# Designing a minibinder against plastocyanin

The target is plastocyanin from Alphaproteobacteria.

Target sequence: MTTKPLLTAVLALVAALPALADETDQICAEAEARYVELFGEPSDSAQDAEVVLMYKYNFCPARITVKPGTTVRWVNVDKRTSHSVLLKDGSQPESDRIFPEESVEMTFLEPGPQDYLCGPHWETQNMVGMVTVEP

Starting binder: QSAEIRRREAEFLRENARLNRRFNAAAAAKTVKARRKILRQIQAAYDALLDEFEELLEDLDDDDDDEGVLEYMLYLLRMYRADFRRRAARLQ

This is the structural model for those sequences.
Amino acid sequence: MTTKPLLTAVLALVAALPALADETDQICAEAEARYVELFGEPSDSAQDAEVVLMYKYNFCPARITVKPGTTVRWVNVDKRTSHSVLLKDGSQPESDRIFPEESVEMTFLEPGPQDYLCGPHWETQNMVGMVTVEP
Amino acid sequence: QSAEIRRREAEFLRENARLNRRFNAAAAAKTVKARRKILRQIQAAYDALLDEFEELLEDLDDDDDDEGVLEYMLYLLRMYRADFRRRAARLQ
């Protein structure tokens, strides 16, 4: 009678999940450090916008929740790679290319989820994000 | 600097020359619709080059002999693309 339980498979699955979250957390911690280096202050100190960083094919944070009327500012903190922002529902044209240290803004009025992507990097790098506007 | 990257540099300069000739076709276009189509095609070509050069640089090992040439090509590409966009804005 073998008593090897399914626990071994469960442990392997759990180990994989923390590793993935840890890598994204490290990328976004680096993005924040880059932002502070470039602009001299934390990204969450901005009073006029919610800042989302673009770095190493990630939006940081990838998912945010905001009140109606909030301006979101995407800031590119990569060394060389350019990005764009495209709302998946097609409600706005794709942004121009955002080069390192540049930014683009959008103001969100309507409640509900707004999935978006980076035009050049969504398919190959899974560079995607979401803004949820509160009721 | 590899022979492949030197060849790609020469190709890039020829591609940019072709895009500048394509801009002349946009300037000569008989309708706004035809002009916008050509300008969008030029924009897409510059964006494809950005994707290529940025990916090549992201894939390089540190201290690769090709880094300097690729960085110079990316610098030129950004300058050529910016010049195109200024000229396109005046045309529209």

Every complex here is a computer model, and every binding outcome is a prediction drawn from those models rather than a measurement.

## Acidic residues facing the target's loops

Round 1. Binder E58, in helix 2, hydrogen-bonds to target T81 and sits near the like-charged target D78. What does E58->D do?

Prediction: Binding is essentially unchanged, so the starting design remains the reference, the best design so far. The shorter acid hydrogen-bonds to target Y57 instead, apparently an even trade.

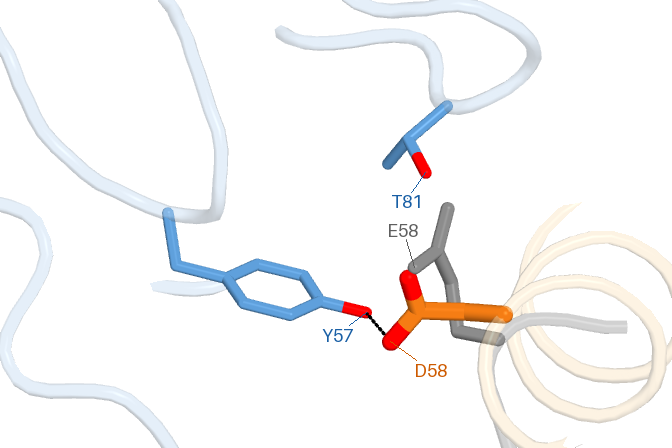
E58->D beside target Y57 and T81, with the old side chain gray, the new one orange and target residues blue. In every panel, a dashed line is a polar contact in that particular model; the description keeps to bonds found in a majority of the models.

Round 2. Binder E54, also in helix 2, packs against target T81 and S82 and hydrogen-bonds to the backbone and side chain of S82. How does E54->K fare?

Prediction: The variant is predicted to bind far worse, and no reliable pose emerges. Lysine cannot accept hydrogen bonds as a carboxylate does, which probably removes an anchor.

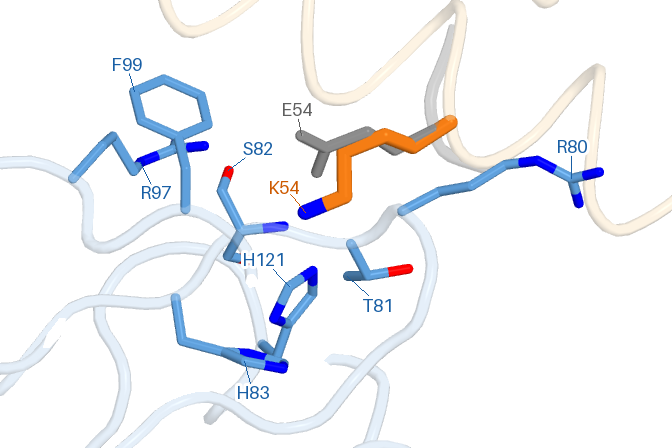
E54->K laid onto the reference pose, near target T81, S82 and R97.

Round 3. Binder E67, in helix 3, forms a salt bridge with target R80. What follows from E67->I?

Prediction: The predicted effect is positive, and this variant becomes the reference. Isoleucine only grazes target R80, so the contacts do not explain the gain. One possibility is reduced charge crowding beside the binder's run of aspartates.

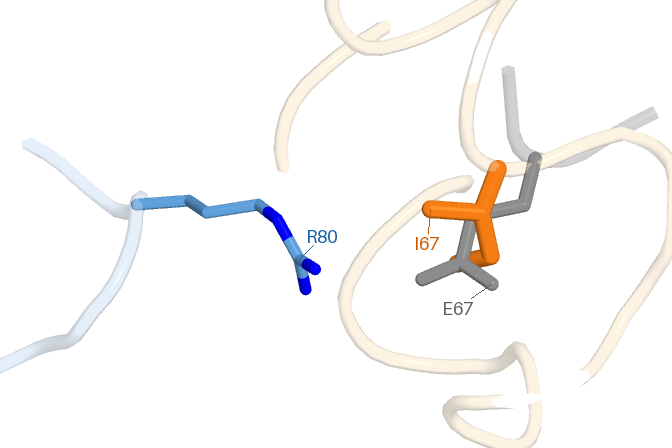
E67->I beside target R80.

## Helix 3 arginines and the helix 2 glutamates

Round 4. In the reference, binder R81 of helix 3 makes a salt bridge with target D96 and rests against target R97. What is expected of R81->P?

Prediction: It is expected to hurt. Proline holds no lasting contact with the target and probably distorts the helix. New salt bridges, from binder D62 to target R80 and binder R78 to target E102, do not compensate.

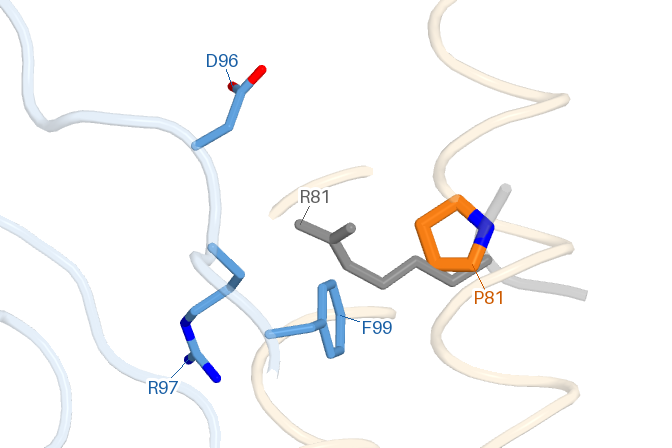
R81->P with target D96, R97 and F99.

Round 5. A helical turn further on, binder R85 also pairs with target D96. Does R85->Y change anything?

Prediction: The score hardly moves, and R85 stays. Tyrosine only brushes target D96, while binder E58 picks up packing against target Y57. This salt bridge appears dispensable.

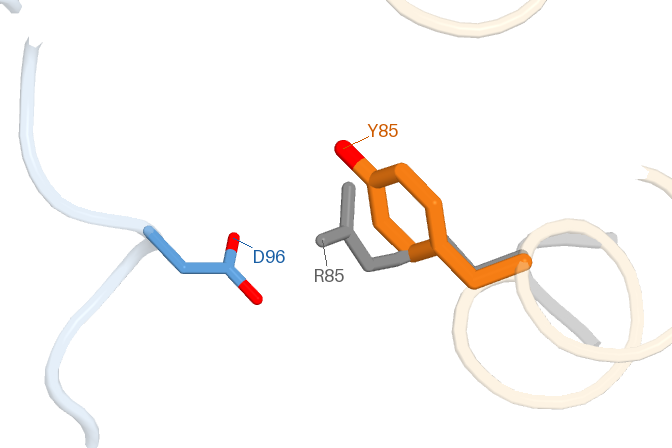
R85->Y beside target D96.

Round 6. What happens with R81->Q, which puts a neutral amide in place of the binder arginine touching target D96 and R97?

Prediction: The variant is predicted to bind about as well, and the reference is kept. Glutamine loses the salt bridge and keeps only a faint touch on target R97. Elsewhere, binder D47 gains a salt bridge to target R97 and binder D51 a hydrogen bond to target H121, which may offset the loss.

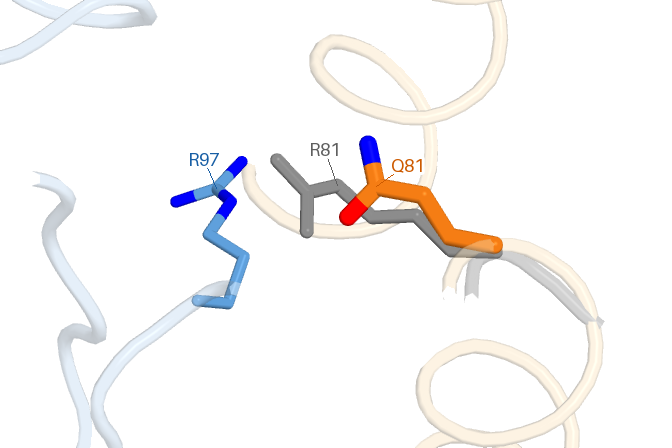
R81->Q near target R97, with the old binder laid onto the new pose.

Round 7. E54->G removes the binder side chain that lies against target T81 and hydrogen-bonds to target S82. What is the effect?

Prediction: The mutation is predicted to weaken binding greatly, and the model finds no convincing placement. Since glycine adds neither bulk nor positive charge, losing the glutamate itself is the likely cost, perhaps compounded by a floppier helix.

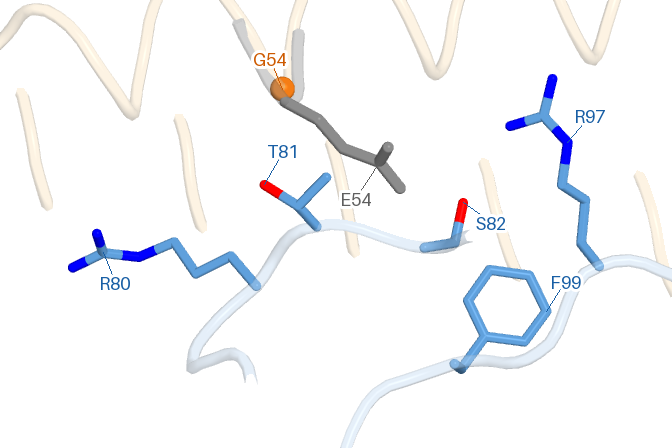
E54->G laid onto the reference pose, near target T81 and S82.

Round 8. R81->K keeps the positive charge of the binder residue that pairs with target D96 and packs against target R97. How does it compare?

Prediction: It is inferior by the score. Lysine preserves the salt bridge but loses the packing, so charge alone seems insufficient. Proline also lost touch with target R97, whereas glutamine kept a trace of contact, hinting that this contact matters more.

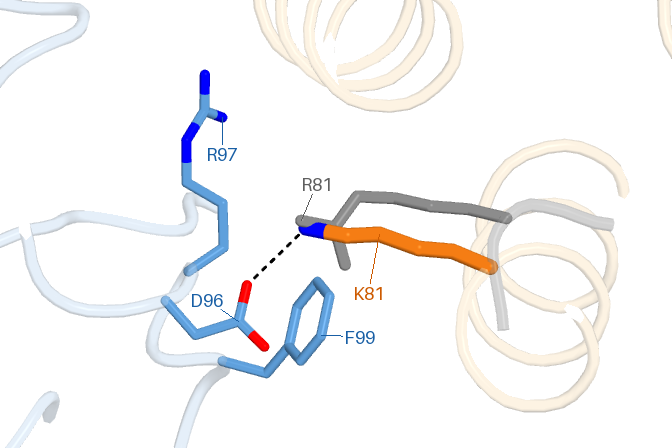
R81->K with target D96, R97 and F99.

Round 9. In the reference, binder E58 still lies near the negative charge of target D78. What does E58->Q bring?

Prediction: The predicted effect is neutral, and E58 is retained. Glutamine removes the like-charge pairing but makes only light contact with target Y57 and T81. Together with round 1, this suggests that the repulsion costs little.

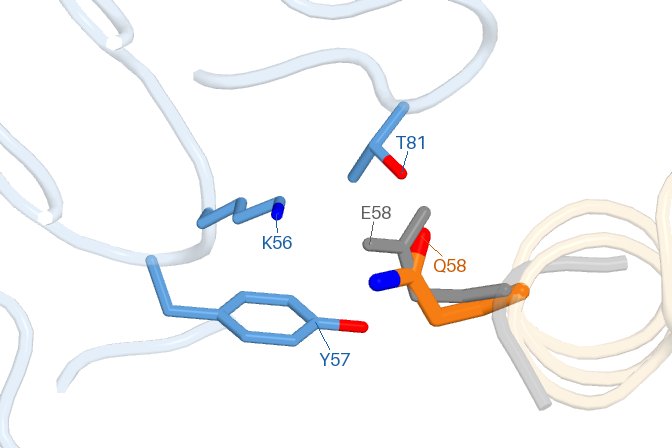
E58->Q with target K56, Y57 and T81.

## The helix 3 face, from target R80 to D96

Round 10. Binder R78 lies against target F99 and, in the reference, hydrogen-bonds to the backbone of target R80. How does R78->Y perform?

Prediction: The predicted effect is strongly negative. Tyrosine still packs against target F99, but the backbone hydrogen bond is gone. A rigid ring probably cannot match arginine's combination of a flexible stem and a far-reaching donor group.

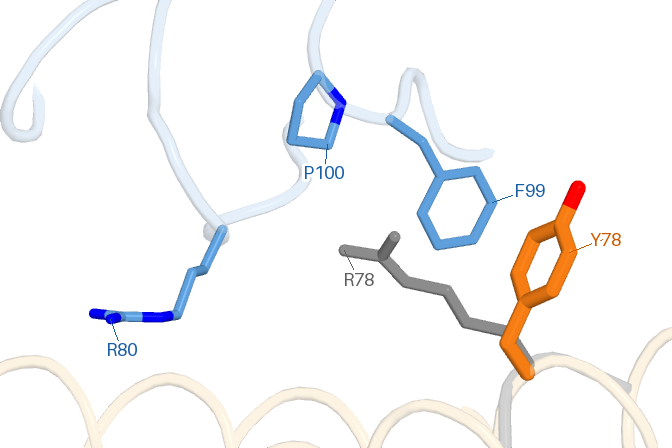
R78->Y with target R80, F99 and P100.

Round 11. What about R78->W, a larger ring in place of the same binder arginine that meets target F99 and the R80 backbone?

Prediction: This variant is predicted to bind worse, though the drop is smaller than with tyrosine. It too keeps the packing and loses the hydrogen bond, supporting the same inference. The contacts do not show why the two rings differ.

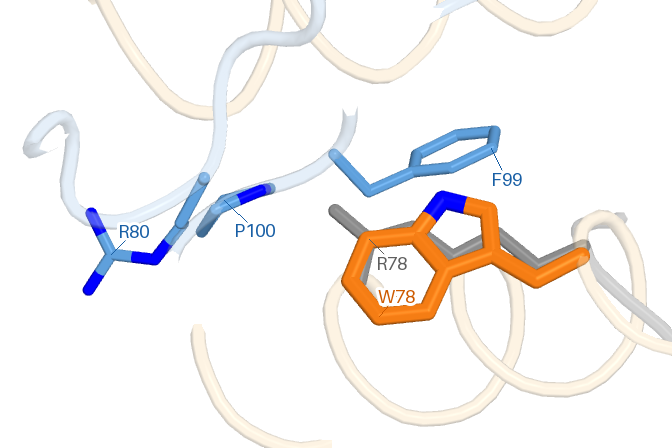
R78->W with target R80, F99 and P100.

Round 12. Binder E71, in helix 3, both packs against target R80 and forms a salt bridge with it. What results from E71->K?

Prediction: It is expected to hurt badly, and the binder has no dependable modeled position. The likely cause is that attraction to target R80 turns into repulsion. Round 3 gave up a salt bridge to the same arginine, but without adding a positive charge.

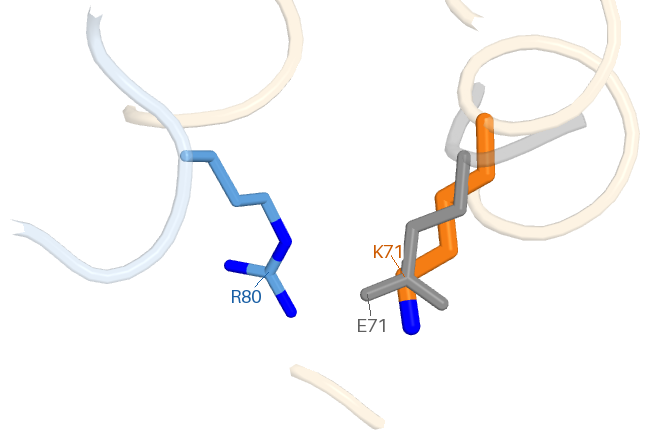
E71->K beside target R80.

Round 13. R85->P replaces the binder arginine that pairs with target D96 near the end of helix 3. What is the outcome?

Prediction: The variant is far inferior by the score. Proline scarcely reaches target D96, binder R81 loses its contacts with target D96 and R97, and binder E71 stops packing against target R80. Tyrosine gave up the salt bridge at position 85 harmlessly, so a disrupted helix is the more plausible explanation.

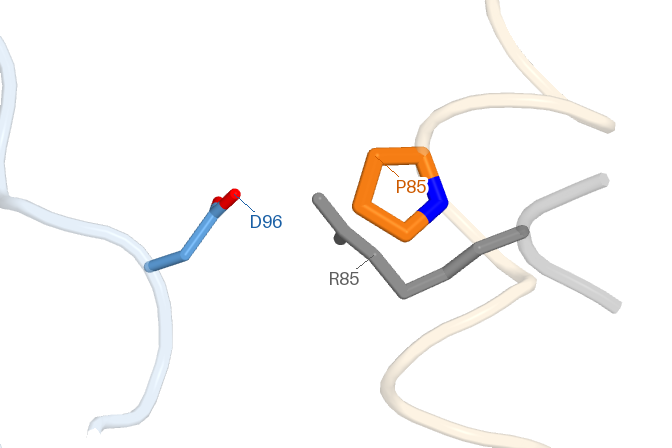
R85->P beside target D96.

## Along helix 2

Round 14. E54->S puts a small hydroxyl side chain where the binder's glutamate engages target T81 and S82. How does that fare?

Prediction: The mutation is predicted to weaken binding severely, with no trustworthy pose. Serine can form hydrogen bonds but is probably too short to make these. The lysine, glycine and serine variants all point to a need for glutamate's reach and carboxylate.

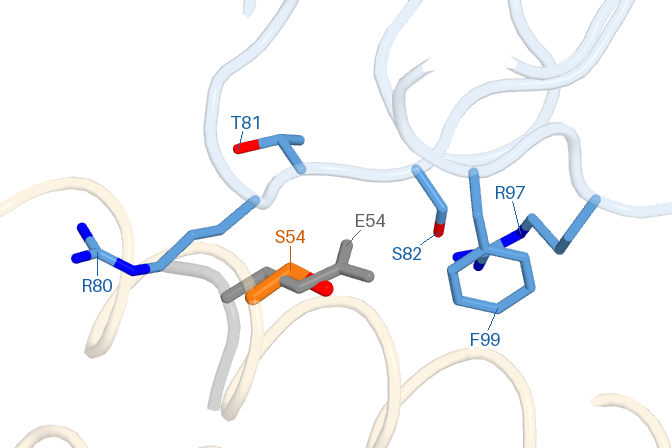
E54->S laid onto the reference pose, near target T81 and S82.

Round 15. Binder D51 forms a salt bridge with target R97. What does D51->E, one methylene longer, do?

Prediction: The variant is predicted to bind much worse. Glutamate keeps the salt bridge and adds a hydrogen bond to target H121, while binder D47 loses its packing against target R97. These changes do not readily explain so large a drop, though the spacing around R97 may be tight.

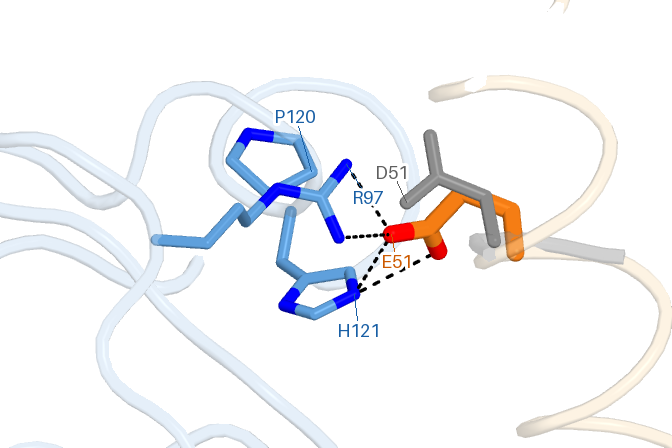
D51->E with target R97, P120 and H121.

Round 16. Binder L50 nestles against target R97 and F99. What comes of L50->F?

Prediction: The predicted effect is negative. Phenylalanine touches the same residues, but the pose shifts: binder D47 trades packing against target R97 for a salt bridge, and binder E71 no longer packs against target R80. The ring is probably too bulky to fit without displacing the binder.

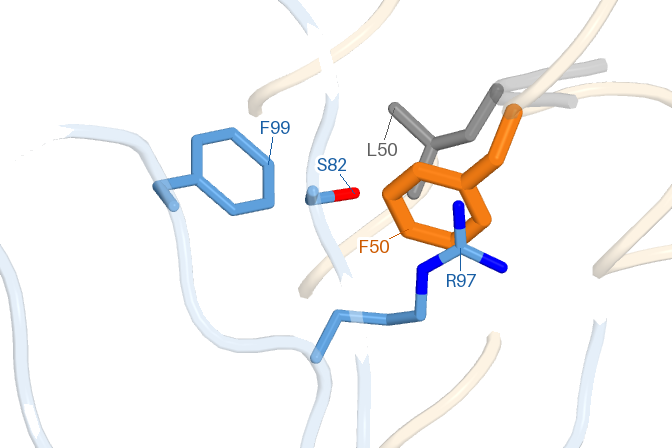
L50->F with target S82, R97 and F99.

Round 17. Binder Q43, earlier in helix 2, has no consistent contact with the target. What is expected of Q43->R?

Prediction: It is predicted to strengthen binding, and the variant becomes the reference. Arginine makes no consistent contact either, although binder E58 now packs against target Y57. That packing also appeared in round 5 without benefit, so the contacts leave the gain unexplained. Longer-range attraction to the acidic target is one possibility.

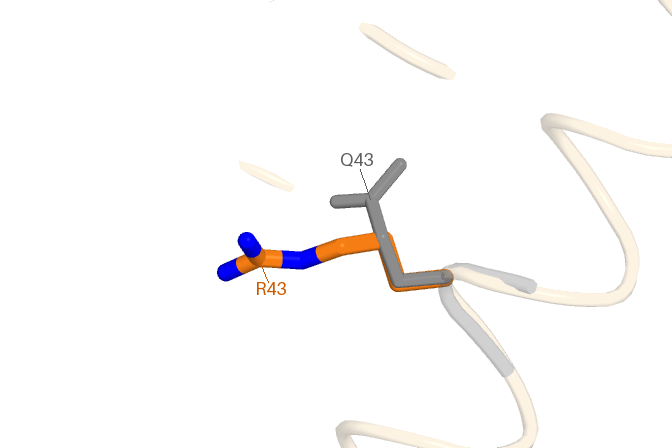
Q43->R, with no target residue close enough to be drawn.

## What the target wants from a binder

The best design carries E67->I and Q43->R. It is predicted to bind better than the starting design, with a confidently modeled interface.

Final binder: QSAEIRRREAEFLRENARLNRRFNAAAAAKTVKARRKILRQIRAAYDALLDEFEELLEDLDDDDDDIGVLEYMLYLLRMYRADFRRRAARLQ

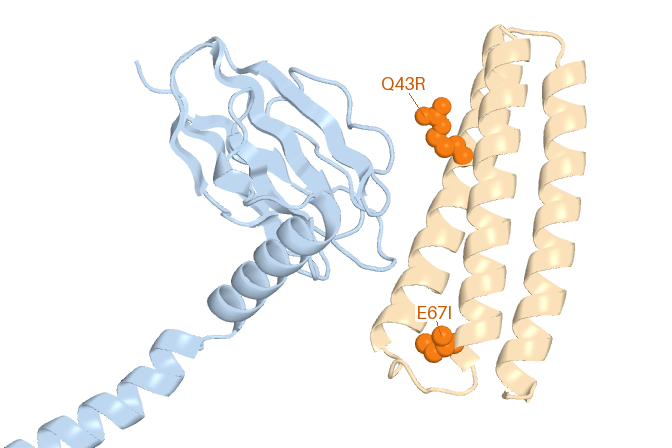
The final complex, with the target pale blue, the binder pale orange and the side chains that differ from the start as orange spheres.

The predictions favor a binder that meets the target's loops with precisely sized side chains. Binder E54 appears to anchor target T81 and S82, and binder E71 supplies an acid for target R80. Around target R97 and F99, the preferred binder residues are a short acid at 51, leucine at 50 and arginine at 78. Binder D47, L57 and D62 also touch the target in the final model but were never varied.

Other binder positions allow more freedom. Position 58 accepts glutamate, aspartate or glutamine, 81 arginine or glutamine, and 85 arginine or tyrosine. At the margins, the predictions favor isoleucine at 67 and arginine at 43, though neither makes a firm contact.

They argue against replacing binder E54, lysine at 71 or 81, proline within helix 3, aromatic rings at 50 or 78, and a longer acid at 51. Keeping a salt bridge or adding a hydrogen bond does not by itself preserve predicted binding.